Designing a minibinder against acetylxylan esterase

The target was an acetylxylan esterase from Bacteroidales.

Target sequence: MNRLTKIIMGIACCTMLVGQVAAQAQDRKLPEALNPYFTPVSQQDSSPDEDGFIRRWLLLEPIPMPIKSNVVFTDSYLKEKFNTSYFPSPAAVLPKAGTTVRVGRNKLKWHALDSKLFNVKLFRFATSFNKPKYGVMFWAVTVIDSPEEMHDVRLAVGSNSASMWWLNGEEAVMLQGDRRMVKDDVVSKKFVLNKGRNILHGAVINGPGMSDFCIRLIDGQGNPIRNISINVK

Starting binder sequence: FLAERQRGMDASIAATEEDDEAADRAGDDSPESRAERYRARLERLRELNERFGTRGTPEVRDFLRRFIAKEGQPD

Computed backbone of the complex, before any changes:
Amino acid sequence: MNRLTKIIMGIACCTMLVGQVAAQAQDRKLPEALNPYFTPVSQQDSSPDEDGFIRRWLLLEPIPMPIKSNVVFTDSYLKEKFNTSYFPSPAAVLPKAGTTVRVGRNKLKWHALDSKLFNVKLFRFATSFNKPKYGVMFWAVTVIDSPEEMHDVRLAVGSNSASMWWLNGEEAVMLQGDRRMVKDDVVSKKFVLNKGRNILHGAVINGPGMSDFCIRLIDGQGNPIRNISINVK
Amino acid sequence: FLAERQRGMDASIAATEEDDEAADRAGDDSPESRAERYRARLERLRELNERFGTRGTPEVRDFLRRFIAKEGQPD
């Protein structure tokens, strides 16, 4: 009987040496409050959901963005904030789950999570990790693996609040203002999705209020694209 | 005061999320269901404003006003 297995799990009585230890390291317990909204990412790639929404993300813990009473989410303000570099462009260097970003005095961790809902509940992500959720900016990164080169691809985005999105490091779309999330609220310009690896990333800046986003790819006819694989590796 | 208000704001968001999620699970996307959930959201925002809306500095009050204005938008 493996004593290490008993210490880690307290469940298994069979000997599972290296595999059990590796599984324990990968299956770090998430806060219980996160469970209704997210699950840990598995080793298998995912697909978009039944409606094409992308649910697998690397999420950075929120960056403080203090909001003064007279600060307005103008285009220039949003572009300034979204173009601030806190870490290398995800299109150049994909973040690794469990690593941190230093922003001032804060050490903010990247989490690899699958959303249980089509809309990624940033408010619940922040509160479940005991982090600020008002006056903050969230960053999200995912990897799209396409079986073929696809033309006339657009991002269809909803967010609560303002957000900006990049495909392969190129700015795709910005959703302005304090807004409530609506599916496909703003649609990007056309892109060519590469055969193989594509990096999608975005940021959501939240003032006071709810924060979430939903995003899917649509083809030239406006249909959701589902014949792609999603990962965070 | 500010911690209590933040808990109230958080609770208002949570209630809206729970209402919307319950409707989704039931497959209920009717105009009547949307209107009922919207009215419930507005009532929670009204109650929040009654408890906290006249207290604090202008900056403190303005933050809550912006919260209520944003969260009170129709879907």
């Amino acid at each position: 009987m493996n004593r290490l297995t008993k210490i880690i799990m307290g469940i298994a009585c069979c000997t599972m040496l290296v595999g059990q230890v590796a599984a324990q390291a990968q299956d770090r317990k998430l806060p219980e409050a996160l469970n209704p909204y997210f699950t840990p990412v598995s080793q298998q790639d995912s697909s978009p959901d039944e409606d094409g929404f992308i649910r697998r993300w690397l999420l950075l813990e929120p960056i403080p963005m203090p909001i003064k009473s007279n600060v307005v989410f103008t285009d220039s303000y949003l572009k300034e904030k979204f173009n601030t570099s806190y870490f290398p462009s995800p299109a150049a260097v994909l973040p690794k789950a469990g690593t941190t970003v230093r922003v001032g005095r804060n050490k903010l961790k990247w989490h690899a999570l699958d959303s249980k809902l089509f809309n990624v509940k940033l408010f619940r992500f922040a509160t479940s990790f005991n982090k600020p959720k008002y006056g903050v900016m969230f960053w999200a990164v995912t990897v799209i693996d396409s079986p073929e080169e696809m033309h006339d691809v657009r991002l269809a985005v909803g967010s609560n609040s303002a957000s900006m999105w990049w495909l392969n490091g190129e700015e795709a779309v910005m959703l302005q203002g304090d807004r409530r999330m609506v599916k496909d609220d703003v649609v990007s310009k056309k892109f060519v999705l590469n055969k193989g690896r594509n990096i999608l990333h975005g940021a959501v800046i939240n003032g006071p209020g709810m924060s979430d986003f939903c995003i899917r790819l649509i083809d030239g006819q406006g249909n959701p694209i589902r014949n792609i694989s999603i990962n965070v590796k | 005061f500010l911690a209590e208000r933040q808990r109230g704001m958080d609770a208002s968001i949570a209630a809206t999320e729970e209402d919307d999620e319950a409707a989704d699970r039931a497959g209920d996307d009717s105009p009547e269901s949307r209107a009922e959930r919207y009215r419930a959201r507005l009532e929670r925002l009204r109650e929040l404003n009654e408890r906290f809306g006249t207290r604090g500095t202008p900056e403190v009050r303005d933050f809550l006003r912006r919260f209520i204005a944003k969260e009170g938008q129709p879907d």

All structures and changes in binding described here came from computation, not from measurement.

Trial 1 made R25E in helix 1 of the binder, where the arginine had no lasting contact with the target. The variant ranked far worse than its parent, the starting design, and could not be placed on the target reliably. Contacts did not explain this, though reversing a charge may have disturbed the binder's own electrostatics.

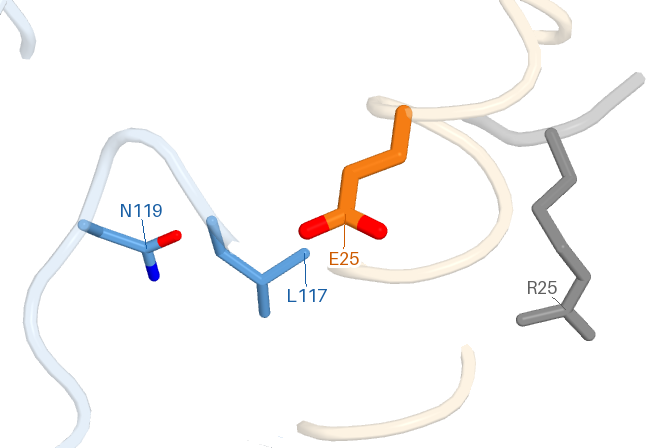
R25E overlaid on the parent's pose near target L117 and N119, with the old side chain gray, the new one orange and target residues blue. Here and below, any dashes link polar atoms that lie close in one sampled model; some don't hold up in repeat predictions, and the text doesn't count them.

Trial 2 tested K70D in helix 3. The lysine had lain against target D178 and hydrogen-bonded to target N160 and the M210 backbone. The mutation was expected to reduce affinity sharply. The binder moved, and D70 sat near D178, so an amine that donated hydrogen bonds had given way to a carboxylate that was probably repelled.

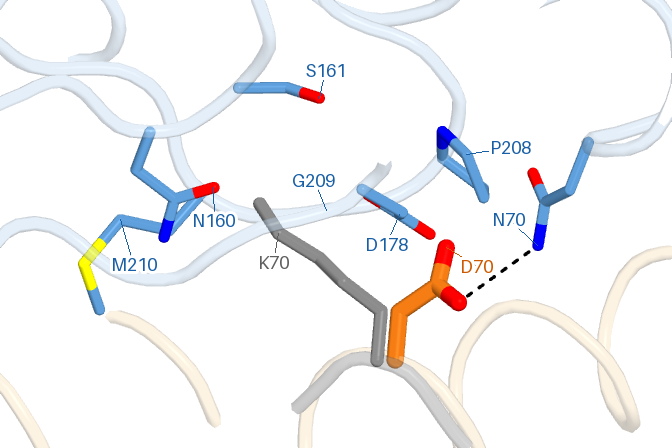
K70D with target N160, D178 and M210.

Trial 3 introduced T16S in helix 1, where the threonine touched target M210. This was a poorer predicted binder. Serine, lacking the methyl group, no longer held that contact, which may explain the decline. Elsewhere, binder K70 gained a salt bridge to target D178, while binder R66 lost its hydrogen bond to the target's V71 backbone.

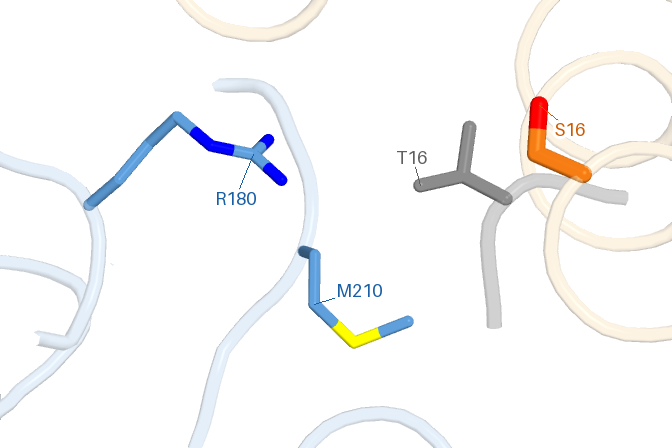
T16S with target R180 and M210.

Trial 4 combined Q6E/F63M/Q73M. Q6 in helix 1 had rested on target Y134, and F63 in helix 3 on target P208. Q73, in the terminal loop, had touched target R180 and hydrogen-bonded to the D178 backbone. The set was predicted to stabilize the complex and became the parent. E6 kept Y134 and added a salt bridge to target K133, M63 reached target K68 and S69 as well as P208, and M73 lay along target D178, R179 and R180. Charge pairing and flexible nonpolar side chains may both have helped, but their shares could not be separated. Binder T16 lost touch with M210, so that contact was apparently dispensable here.

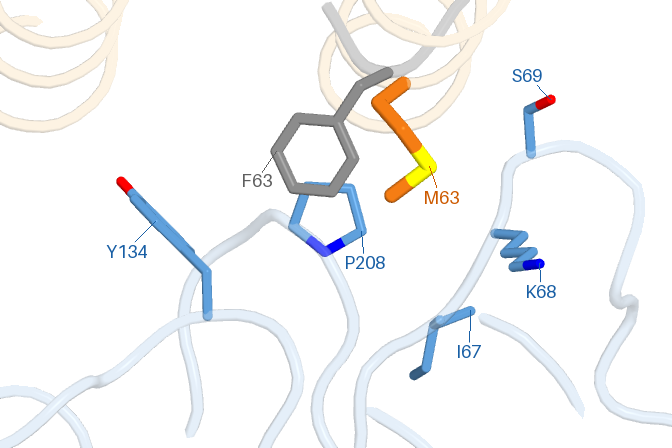
F63M with target K68, S69 and P208.

Trial 5 tried E6Y/K70E/E71Y. Binder E6 and E71 had formed salt bridges to target K133 and R180, respectively, and K70 had bonded to target N160 and M210. The variant ranked much worse, with no dependable binding mode. Removing those partners while placing an acid by target D178 offered several possible causes.

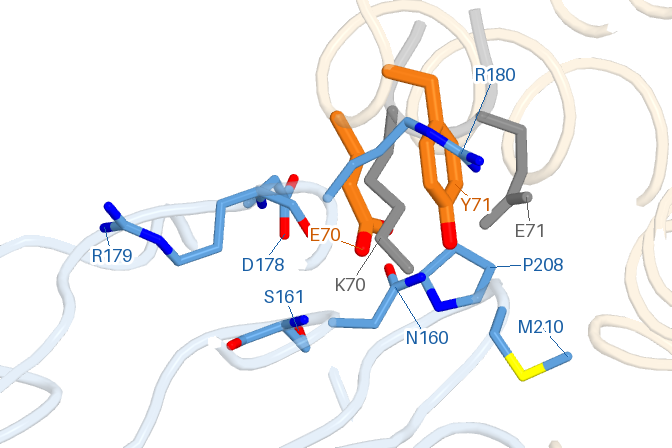
K70E and E71Y overlaid on the parent's pose near target N160, D178, R180 and M210.

Trial 6 made E47A at a helix 2 position that did not engage the target. It was expected to enhance affinity and was carried forward. A47 also stayed clear of the target, but binder E59 now hydrogen-bonded to the side chain and backbone of target S69. The effect was presumably indirect, perhaps because alanine favors a helix.

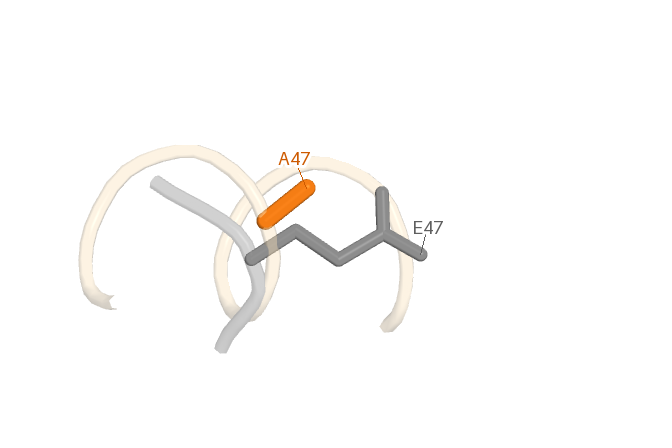
E47A, with no target residue near enough to draw.

Trial 7 combined E6F/E17L/E71P. All three glutamates had made salt bridges to the target: E6 to K133, E17 to K121 and R124, and E71 to R180. The result was a far poorer predicted binder whose placement was uncertain. Nonpolar residues could not replace those charge pairs, and proline may also have distorted the end of helix 3.

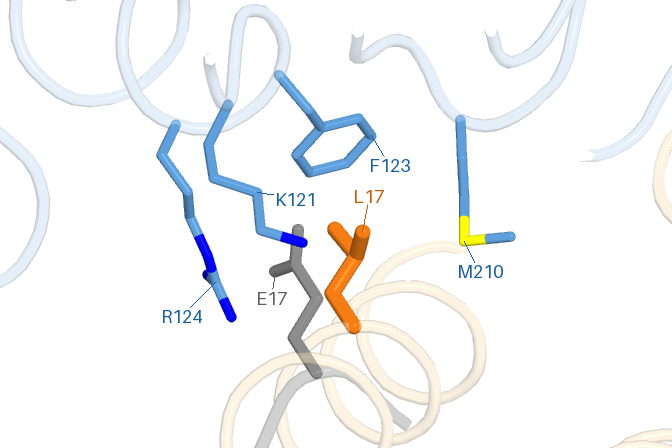
E17L with target K121, R124 and M210.

Trial 8 returned to R25E on the current parent, in which R25 still made no persistent target contact. It was predicted to destabilize the complex severely, and again no trustworthy pose emerged. Seeing this on two backgrounds suggested a role for R25 that the contacts did not reveal.

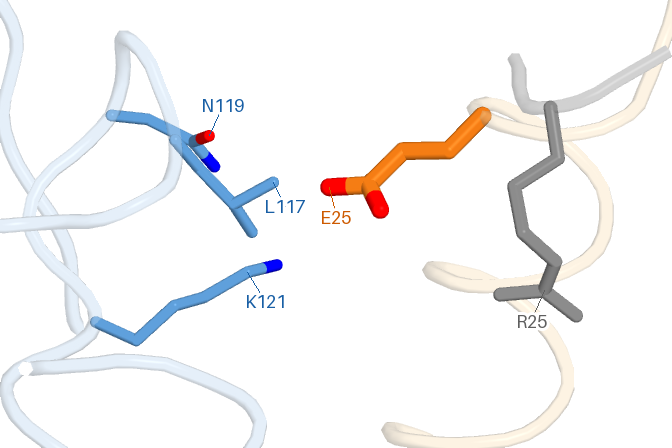
R25E overlaid on the parent's pose near target L117, N119 and K121.

Trial 9 tested M73Y, replacing the methionine that lay along target D178, R179 and R180. The variant ranked far worse. Y73 left the target and the binder settled differently, gaining a salt bridge from its D24 to target K183 but losing helix 1 contacts with target Y134, G209 and M210. A rigid ring may have fitted poorly where slender glutamine and methionine had both been accommodated.

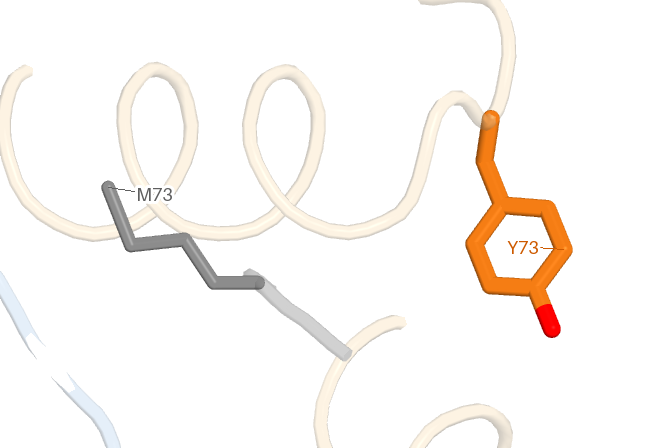
M73Y with the parent overlaid on the new pose and no target residue near enough to draw.

Trial 10 introduced I13T in helix 1, where isoleucine nestled among target F123, Y134, G209 and M210. A large reduction in affinity was expected, and the binder had no well-defined position. The smaller, more polar threonine probably filled this largely hydrophobic patch badly.

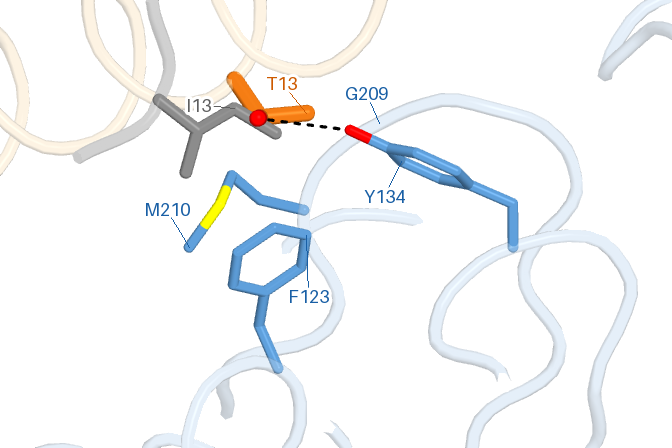
I13T with target F123, Y134, G209 and M210.

Trial 11 made D10Y, one helical turn away. The aspartate had touched target F123, paired with K133 and hydrogen-bonded to Y134. This was a much poorer predicted binder, with no convincing pose. Tyrosine lacked the charge and may have been too bulky for the site.

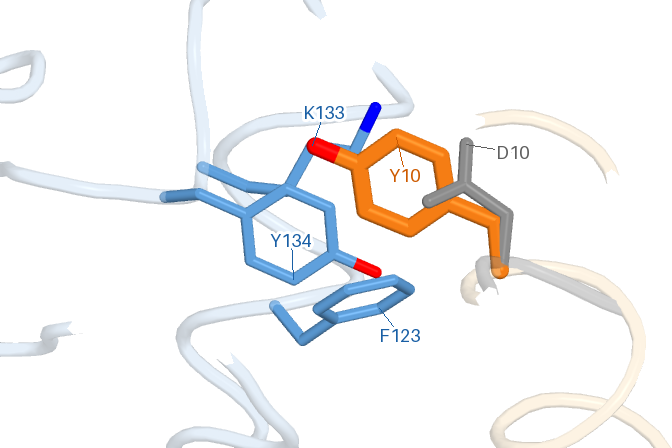
D10Y overlaid on the parent's pose near target F123, K133 and Y134.

Trial 12 combined D10E/I13T/K70E, altering the binder's partners for target K133, the F123 patch and N160. The set was predicted to destabilize the complex greatly and yielded no reliable arrangement. I13T alone had done as much, so the trial could not show whether the longer acid was tolerated at position 10.

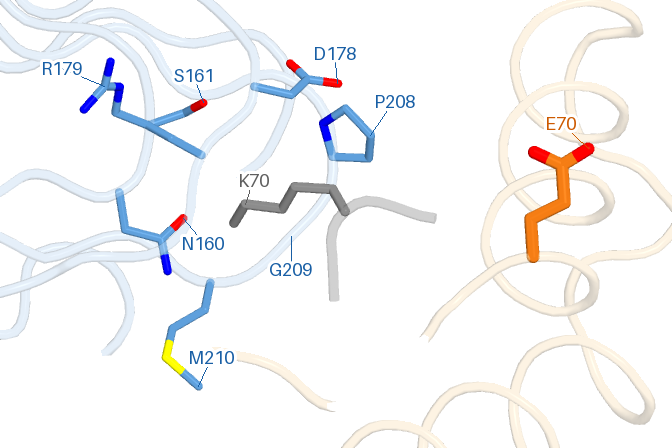
K70E overlaid on the parent's pose near target N160, D178 and M210.

Trial 13 tested S12N at a helix 1 position with no regular target partner. It ranked far worse. N12 found no partner either, yet the binder moved, separating its E17 from target M210 and breaking the bond from its E59 to the target's S69 backbone. Local contacts gave no reason, though the larger asparagine might have strained the binder's fold.

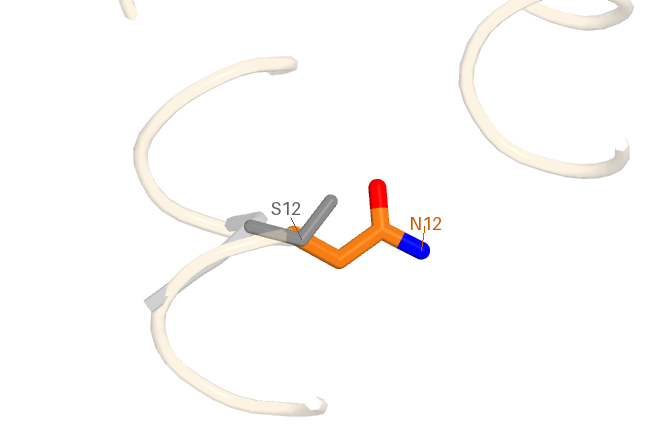
S12N, with no target residue near enough to draw.

Trial 14 tried R66Y/K70H/E71P in helix 3. R66 had paired with target D178 and hydrogen-bonded to the backbone of target K68, S69 and V71, while K70 and E71 had both bonded to the target's M210 backbone. The mutations were expected to reduce affinity substantially. In an altered pose, Y66 met target R179 and R180, and H70 and P71 were disengaged. Binder D20 and D24 gained contacts, including with target R180 and F118, respectively, but these apparently could not replace the lost polar network.

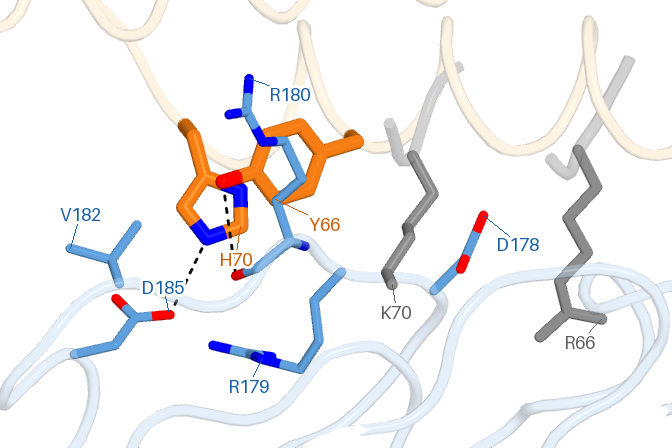
R66Y and K70H near target D178, R179 and R180, with the parent overlaid on the new pose.

Trial 15 combined E6Q/I13L/P74D. E6 had engaged target K133 and Y134, I13 had filled the hydrophobic patch, and P74 in the loop had no stable contact. The variant was a far poorer predicted binder. Q6 only grazed K133, L13 kept the same neighbors as isoleucine, and D74 remained free. Binder E59 also lost its hydrogen bonds to target S69. The missing salt bridge may have contributed, but no single mutation could be blamed.

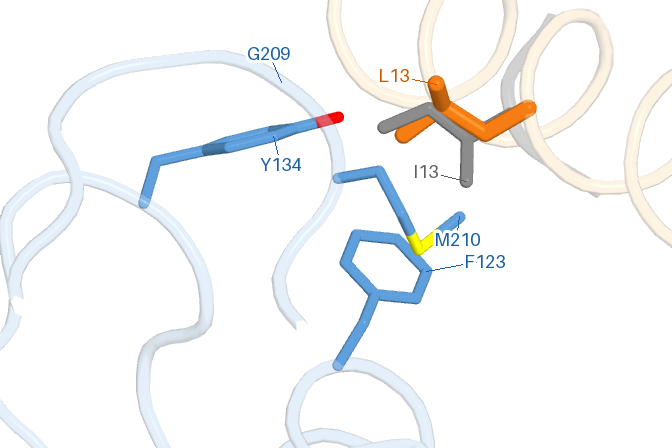
I13L with target F123, Y134, G209 and M210.

Trial 16 made E6D, shortening the acid that reached target K133 and Y134. It ranked worse. D6 held neither contact, and although binder M63 gained target Y134, it lost K68, and binder E59 again lost its bonds to S69. Charge alone seemed insufficient without glutamate's reach.

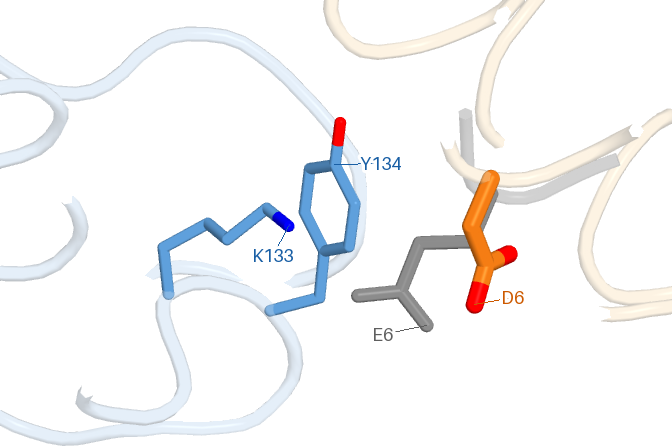
E6D with target K133 and Y134.

Trial 17 introduced Y38R in helix 2, where the tyrosine had no sustained target contact. The mutation was predicted to stabilize the complex and was kept. R38 did not engage the target itself, but binder D20 gained a salt bridge to target R180 and binder D24 met target F118. These may have helped because, unlike in trial 14, the helix 3 network survived.

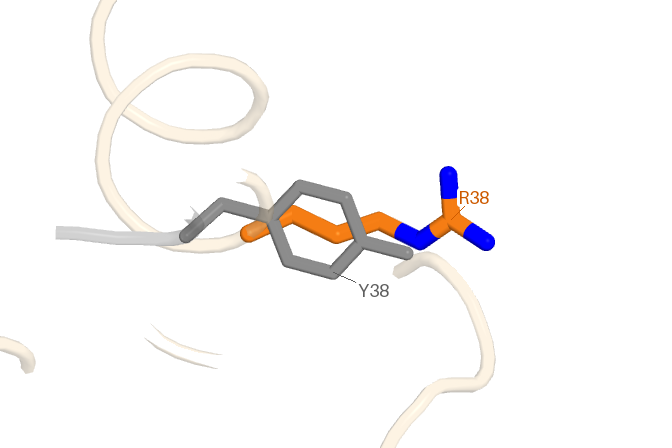
Y38R, with no target residue near enough to draw.

The best design carried Q6E/Y38R/E47A/F63M/Q73M. It ranked far better than the start, and its interface was modelled with confidence.

Final binder sequence: FLAERERGMDASIAATEEDDEAADRAGDDSPESRAERRRARLERLRALNERFGTRGTPEVRDMLRRFIAKEGMPD

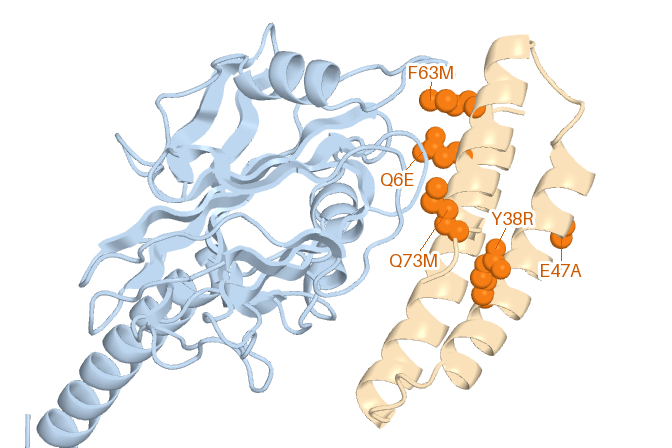
The final complex, with the target pale blue, the binder pale orange and side chains differing from the start as orange spheres.

The predictions favored a hydrophobic residue flanked by acids on helix 1. Isoleucine at binder position 13 filled the patch of target F123, Y134, G209 and M210. Glutamate at 6 and aspartate at 10 paired with target K133, while E17 and E21 met target K121, with E17 also reaching R124.

On helix 3 and the loop, the favored design had long basic side chains at 66 and 70, near target D178, and an acid at 71 that joined binder D20 and D75 in pairing with target R180. Binder M63 and F67 covered target P208, E59 bonded to target S69, and flexible M73 followed target D178 to R180. Several of these preferences rested only on contacts or combined mutations.

The predictions disfavored an acid at binder position 70, threonine at 13, tyrosine at 10 or 73, and shorter side chains at 6 or 16. Positions without direct contacts mattered too: alanine at 47 and arginine at 38 were favored, whereas asparagine at 12 and glutamate at 25 were best avoided.